The target is a putative reductase from Campylobacterales.

Target sequence: MITVYGIKTCGSVRNALKFFKDNNIEVDFFDFKKETPDASKVKEWTKKADINLLFNNKGTKYKTLNLKELNLDENGKYEWLCKEPMLFKRPVIEFGDKLILAWDEDEYKKIFL

Starting antibody Fv, numbered sequentially along each chain: VH: QVQLQESGPGLVKPSETLSLTCTVSGFTSSDDVWHWVRQAPGKGLEWLGVIDNDGNTDYNTPFTSRLTISVDTSKNQFSLKLSSVTAADTAVYYCARTDDVDIDHWGQGTLVTVSS VL: EIVLTQSPDFQSVTPKEKVTITCRASQSISKALHWYQQKPDQSPKLLIKHATELVSGIPSRFSGSGSGTDFTLTINSLEAEDAATYYCQQSHDNPFTFGQGTKLEIK

Predicted complex (target, then binder):
Amino acid sequence: MITVYGIKTCGSVRNALKFFKDNNIEVDFFDFKKETPDASKVKEWTKKADINLLFNNKGTKYKTLNLKELNLDENGKYEWLCKEPMLFKRPVIEFGDKLILAWDEDEYKKIFL
Amino acid sequence: QVQLQESGPGLVKPSETLSLTCTVSGFTSSDDVWHWVRQAPGKGLEWLGVIDNDGNTDYNTPFTSRLTISVDTSKNQFSLKLSSVTAADTAVYYCARTDDVDIDHWGQGTLVTVSS
Amino acid sequence: EIVLTQSPDFQSVTPKEKVTITCRASQSISKALHWYQQKPDQSPKLLIKHATELVSGIPSRFSGSGSGTDFTLTINSLEAEDAATYYCQQSHDNPFTFGQGTKLEIK
């Protein structure tokens, strides 16, 4: 029902996982360090959220790949997200038909409680 | 109560690799993540990176080309290697732990001086 | 990366006075803000977690408040042993970042 996508070394992901645990909400975890979401999953997400919100342009992977110099448009961002899951804003959460991005305690209380 | 102890050479020559080991003892949990943080003399704290028990890492951006953090769970150790050091890398290096996001346990720190 | 700016950089204070230290984040971090005390030649010690939660074993004269971008550490009746440098740290996103520090000295 609820799937959390991210990495467990990320503070925002750890905040989210602790929120679910503290409220006795069972979740599945998808580890970007172990797997890449398939292209159909990424395409589904781009229909649910603005790709500029999905795309993390502040993280280490964006900087080490020097992606700023490419001036990516939305199609370019989509293609990179399909290849490199560490470029997603973290966490990405699937809850039924909803897609929730990043950690925000007040928003999580509204959505999940 | 978890305890952390840094060990390694206190003096490293410029252009060489700084290498430190953190030995972990006491009670730990599968949720634990392990940090390296440094502090240049008279300066503030600088986060270097983190590793989990499966070996997944995340590094602070300026260090991504020079920093390697690794873990050996059979020895209850995690380590830091920082290559191509300069005098700017002189600092007290702390290993540290959290089972959440607040860093609640710190080693005593070890000073590493980069000098000829 | 999220920048944390502390104020003041330095404060000389009298015992038993109330001391307030602020930390401002460059973006909202909810309550993902933690406070540390560091005495000379010692490692940092966690005081307050998640902006407001006092850590077990820390004296009740320490308290934290705030959410979003503005956070405060308060020492309600300063004791001589509280002379130290204080750091805020955010865990909202990697990389974790620290404020530049606030040094408290006793007059």

All structures and effects on binding described here are computed predictions that have not been tested experimentally.

## Design 1: heavy Val33Glu

Heavy Val33Glu places an acid in CDR-H1 of the starting design, whose pose is too uncertain to assign contacts to the valine. The variant's predicted grip on the target is looser than before. Its pose is also uncertain, so contacts cannot explain the decline. The starting design remains the running best.

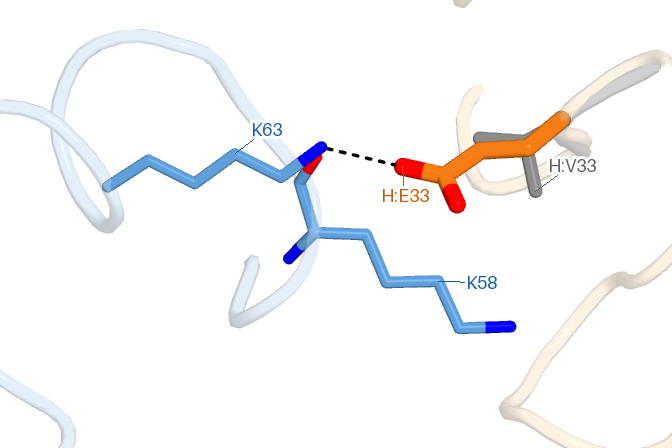
Heavy Val33Glu with the old binder laid onto the new pose, showing the old side chain in gray, the new one in orange, and target Lys58 and Lys63 in blue. In every panel, a dashed line is a polar contact in that particular model; some don't hold up in repeat predictions, and the text doesn't count them.

## Design 2: heavy Asn56Thr + light Ser30Asn

Heavy Asn56Thr + light Ser30Asn exchanges polar residues in CDR-H2 and CDR-L1, neither with assignable contacts. Predicted binding improves greatly, and both mutations are carried forward. The complex now has a defined pose, with heavy Thr56 resting against target Lys33 and light Asn30 hydrogen-bonding to the backbone of target Trp103. Either contact could help settle the antibody, but their contributions cannot be separated.

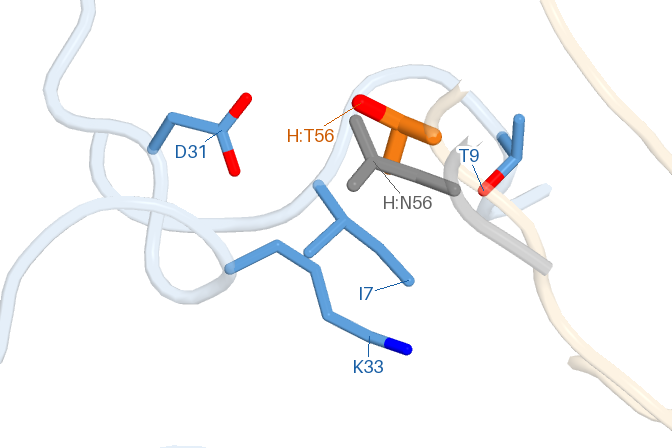
Heavy Asn56Thr with target Ile7, Thr9, Asp31 and Lys33.

## Design 3: heavy Val101Thr

Heavy Val101Thr alters a CDR-H3 residue that lies against target Gly11 and Arg14. Binding is expected to increase relative to the running best, and the mutation is kept. Threonine retains the Arg14 contact, though not the one with Gly11. It has nearly the shape of valine, with a hydroxyl replacing one methyl, which probably suits these polar surroundings better.

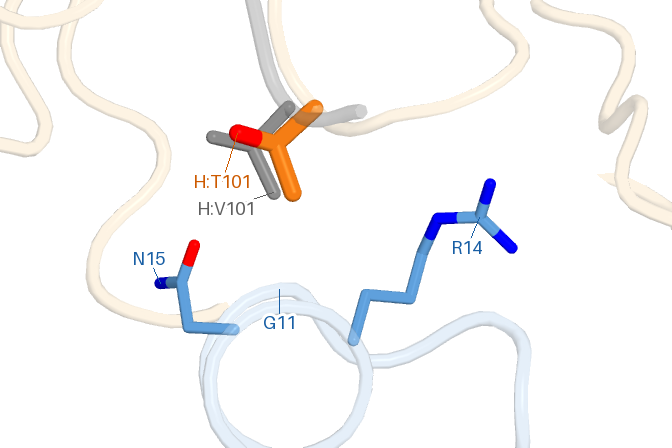
Heavy Val101Thr with target Gly11, Arg14 and Asn15.

## Design 4: light Asn94Gln

Light Asn94Gln lengthens a CDR-L3 residue that hydrogen-bonds to the backbone of target Thr9 and Gly11 and touches Cys10. The modeled grip is much looser than before, so asparagine stays. Glutamine keeps only the Thr9 bond, and the backbone-to-backbone bond between light His92 and target Ser12 gives way to a different hydrogen bond between them. The extra methylene likely carries the amide out of register with the target loop.

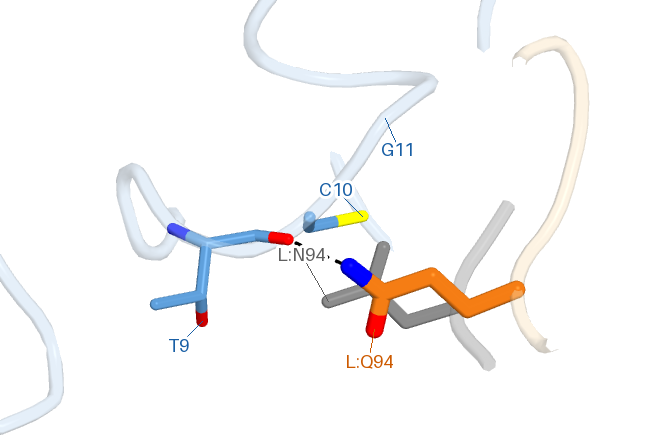
Light Asn94Gln with target Thr9, Cys10 and Gly11.

## Design 5: heavy Thr56Gln + heavy Thr101Tyr

Heavy Thr56Gln + heavy Thr101Tyr enlarges two residues, the first in contact with target Ile7 and Lys33, the second with target Arg14. Computed binding deteriorates sharply, and both threonines are retained. No reliable pose emerges. Crowding at either site is plausible, although neither mutation can be blamed individually.

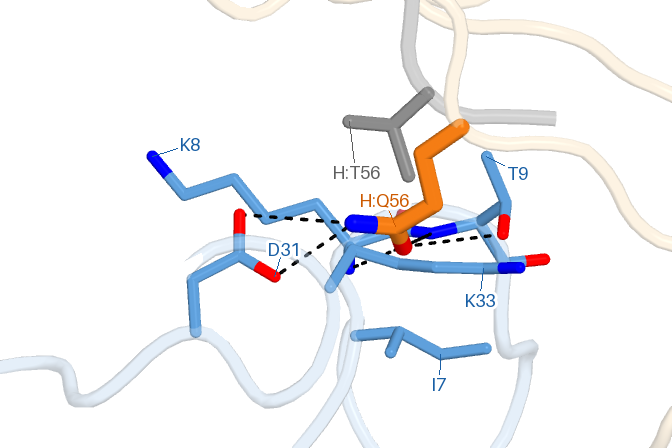
Heavy Thr56Gln with target Ile7, Lys8, Thr9, Asp31 and Lys33.

## Design 6: heavy Asp100Leu + light Asn30Ser

Heavy Asp100Leu + light Asn30Ser removes a CDR-H3 charge and restores the original CDR-L1 serine. The aspartate touches target Lys18 and bonds through its backbone to Arg14, while the asparagine now only grazes target Trp103, Asp104 and Glu105. Binding is expected to stay about level with the running best, and the pair is not adopted. Leucine keeps the backbone bond but loses Lys18, while light Ser30 meets target Glu105 and light His92 gains contact with target Trp103. The changes may each be minor, or may offset one another.

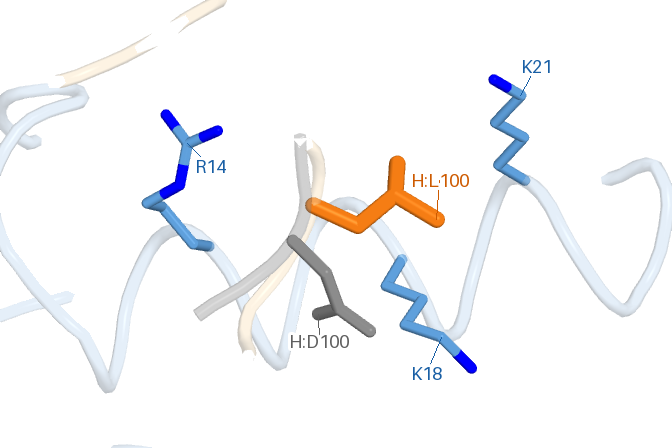
Heavy Asp100Leu with target Arg14, Lys18 and Lys21.

## Design 7: heavy Tyr59Arg + light Asn94Gly

Heavy Tyr59Arg + light Asn94Gly replaces a CDR-H2 tyrosine that brushes target Thr60 and the asparagine that engages target Thr9, Cys10 and Gly11. The predicted grip is far looser, and neither mutation is kept. The antibody can no longer be placed with confidence. Losing the amide is a likely cause, given design 4, but the added positive charge may also contribute.

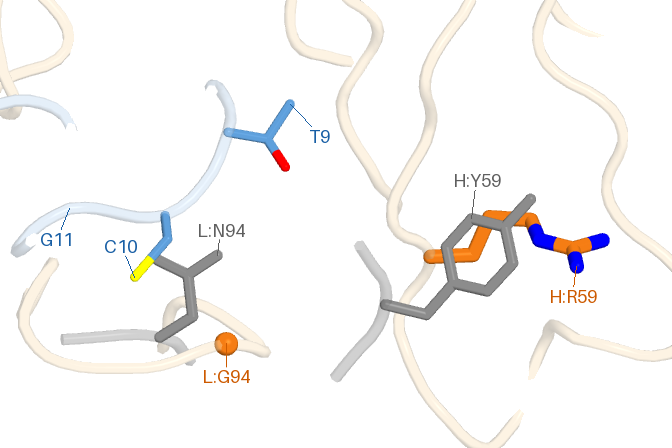
Light Asn94Gly + heavy Tyr59Arg with target Thr9, Cys10 and Gly11.

## Design 8: heavy Val33Asp

Heavy Val33Asp introduces a carboxylate where valine rests against target Arg14. Modeled binding deteriorates greatly, so valine stays. The pose becomes uncertain. Although an acid beside arginine might suggest a salt bridge, both acids tried here fare poorly. The site probably favors compact nonpolar contact, with too little compensation for stripping water from a charge.

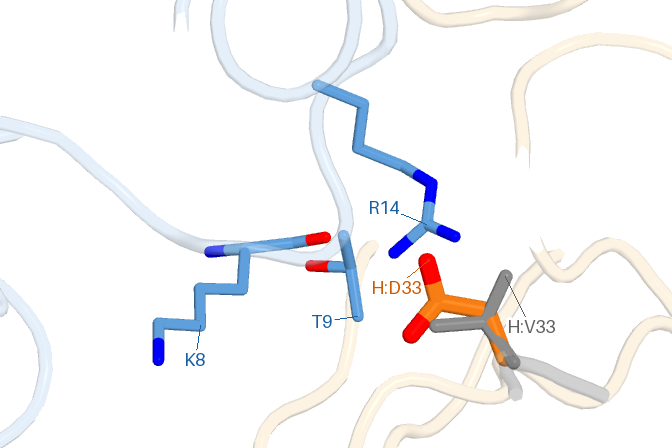
Heavy Val33Asp laid onto the earlier design's pose, with target Lys8, Thr9 and Arg14.

## Design 9: heavy Thr101His

Heavy Thr101His puts an imidazole ring in place of the threonine touching target Arg14. Binding is expected to decrease steeply relative to the running best, which is unchanged. The model offers no dependable arrangement of the complex. Because valine and threonine both support a defined pose, the ring is probably too large or poorly shaped for this site.

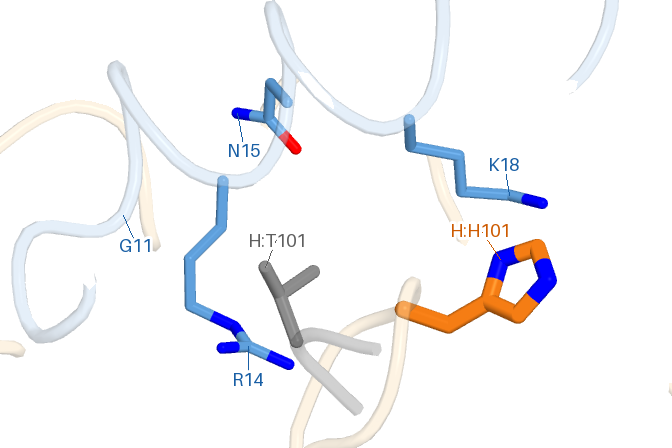
Heavy Thr101His with target Gly11, Arg14, Asn15 and Lys18.

## Design 10: heavy Asp99Lys

Heavy Asp99Lys reverses the charge of a CDR-H3 residue whose backbone hydrogen-bonds to target Arg14. The computed grip is tighter than before, and this design becomes the running best. Lysine makes the same backbone bond, so its direct contacts do not explain the gain. An indirect effect on the loop is possible, since heavy Thr101 in this design reaches target Asn15 and Lys18 as well as Arg14.

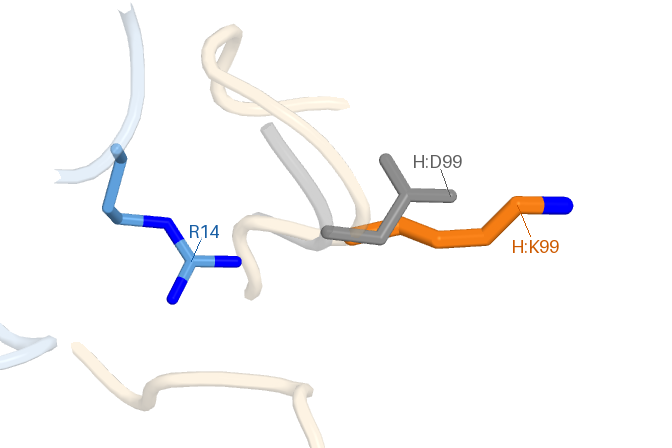
Heavy Asp99Lys with target Arg14.

## Design 11: heavy Val50Gln + heavy Asp100Glu

Heavy Val50Gln + heavy Asp100Glu changes a CDR-H2 valine lying against target Thr9 and the aspartate that contacts target Arg14 and Lys18. Predicted binding deteriorates severely, and the pair is dropped. The binding mode is unresolved. A longer, polar residue may fit poorly against Thr9, but the extended acid could also be responsible.

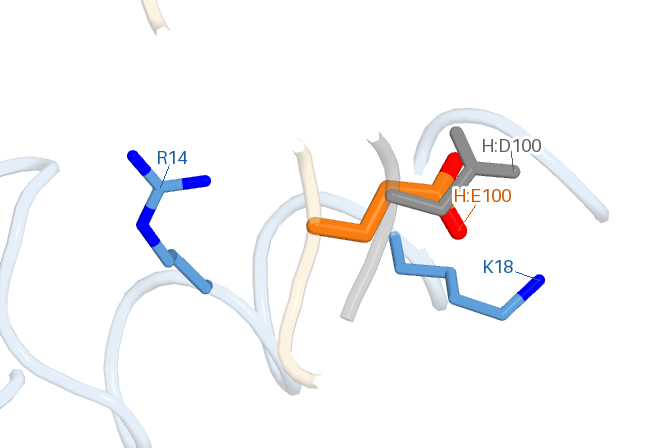
Heavy Asp100Glu with target Arg14 and Lys18.

## Design 12: heavy Val33Leu

Heavy Val33Leu enlarges the hydrophobic side chain next to target Arg14. Binding is expected to fall far below that of the running best, so valine is retained. Leucine touches target Thr9 as well as Arg14, but heavy Thr56 loses target Ile7 and heavy Thr101 loses target Lys18. The added bulk seems to displace neighboring loops, suggesting that size matters here alongside nonpolar character.

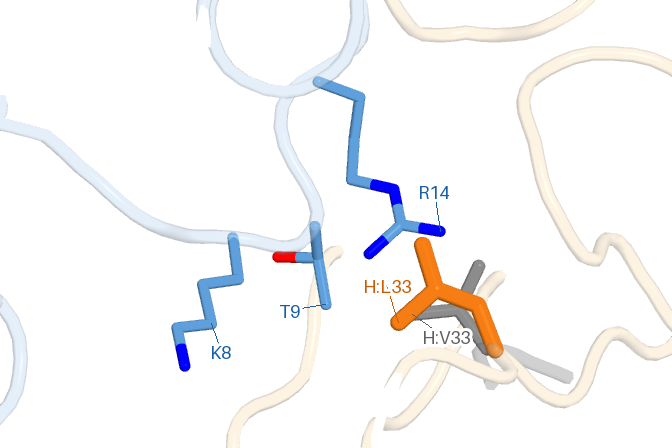
Heavy Val33Leu with target Lys8, Thr9 and Arg14.

## Design 13: heavy Asn53Ser

Heavy Asn53Ser shortens a CDR-H2 residue that has no persistent contact with the target. The predicted grip is not appreciably tighter or looser, and the running best stands. Serine likewise finds no regular partner, which probably explains why the exchange matters so little.

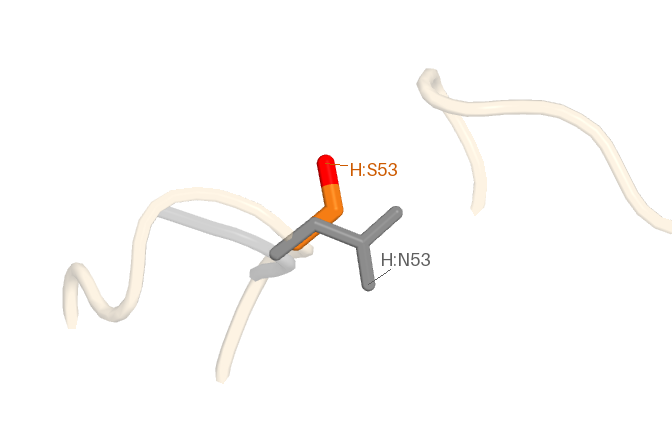
Heavy Asn53Ser, with no target residue near enough to be drawn.

## Design 14: heavy Asp100Tyr

Heavy Asp100Tyr substitutes an aromatic residue for the aspartate that touches target Lys18 and bonds through its backbone to Arg14. Modeled binding deteriorates, and aspartate stays. Tyrosine preserves both interactions, so contacts alone do not account for the decline. Losing a negative charge near these basic residues may matter, but the leucine-containing pair in design 6 holds level, so ring bulk may also play a part.

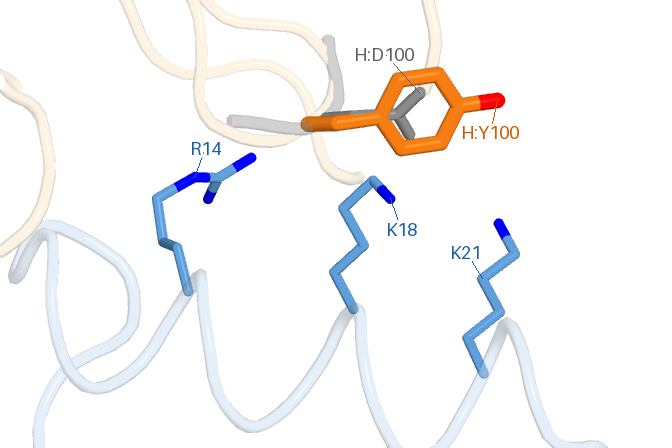
Heavy Asp100Tyr with target Arg14, Lys18 and Lys21.

## Design 15: heavy Thr101His + light Asn30Ser

Heavy Thr101His + light Asn30Ser replaces the threonine lying against target Arg14, Asn15 and Lys18, and the asparagine that now touches target Glu105 and bonds to its backbone. Binding is expected to decrease greatly relative to the running best, and neither mutation is adopted. No trustworthy pose remains. Histidine is the likelier cause, since it has a similar effect alone in design 9, whereas the serine is tolerated within design 6.

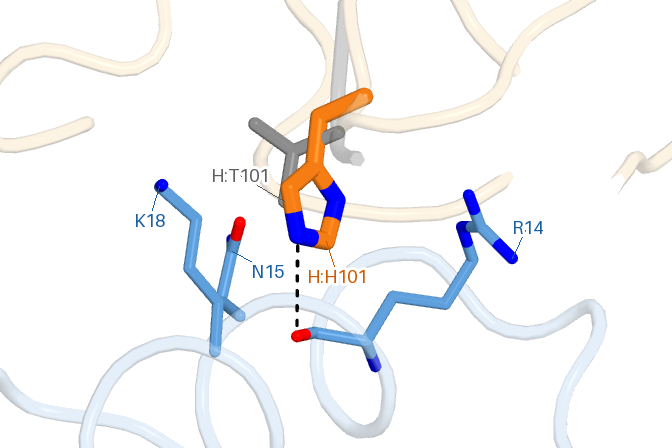
Heavy Thr101His with target Arg14, Asn15 and Lys18.

## The overall best and the target's preferences

Design 10 is the overall best, carrying heavy Asn56Thr + heavy Asp99Lys + heavy Val101Thr + light Ser30Asn. Its interface is confidently modeled, and its predicted binding is far better than that of the starting design.

Final sequence: VH: QVQLQESGPGLVKPSETLSLTCTVSGFTSSDDVWHWVRQAPGKGLEWLGVIDNDGTTDYNTPFTSRLTISVDTSKNQFSLKLSSVTAADTAVYYCARTKDTDIDHWGQGTLVTVSS VL: EIVLTQSPDFQSVTPKEKVTITCRASQSINKALHWYQQKPDQSPKLLIKHATELVSGIPSRFSGSGSGTDFTLTINSLEAEDAATYYCQQSHDNPFTFGQGTKLEIK

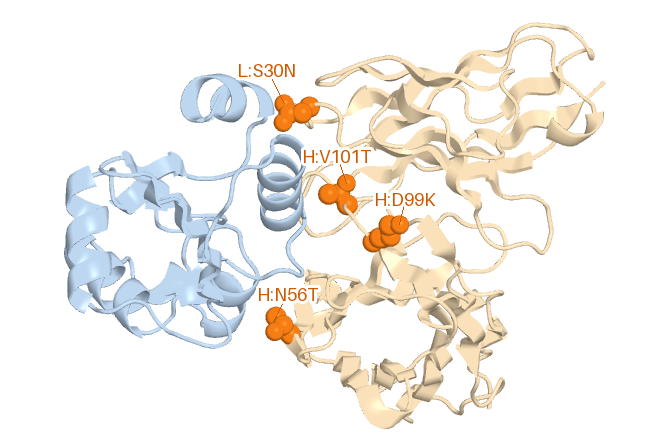
The whole final complex, with the target in pale blue, the binder in pale orange and the side chains that differ from the start as orange spheres.

The modeled interface centers on the target stretch from Ile7 to Lys18. Target Arg14 hydrogen-bonds to the backbones of heavy Asp31, Lys99 and Asp100 and lies against heavy Val33 and Thr101. Light Ser91 and His92 bond to target Asn15, with His92 also holding Ser12, while heavy Val50 and Asp52 meet target Thr9. Farther out, heavy Asp54 forms a salt bridge with target Lys34 despite the like charge of nearby target Asp31, and heavy framework residues Thr61 and Thr64 engage target Thr60.

The predictions favor compact, branched side chains around target Arg14, namely nonpolar valine at heavy 33 and polar threonine at heavy 101. They also favor asparagine at light 94, whose reach suits the backbone of target Thr9 and Gly11, and lysine over aspartate at heavy 99. Heavy Val50, heavy Thr56 against target Ile7 and Lys33, and light Asn30 against target Glu105 are supported only by paired mutations. Heavy 53 accepts serine, and no tested replacement improves on aspartate at heavy 100. The predictions argue against acids or extra bulk at heavy 33, rings at heavy 100 and 101, and a longer amide at light 94. On this basic patch, they favor a close fit of shape and hydrogen bonds over added size or negative charge.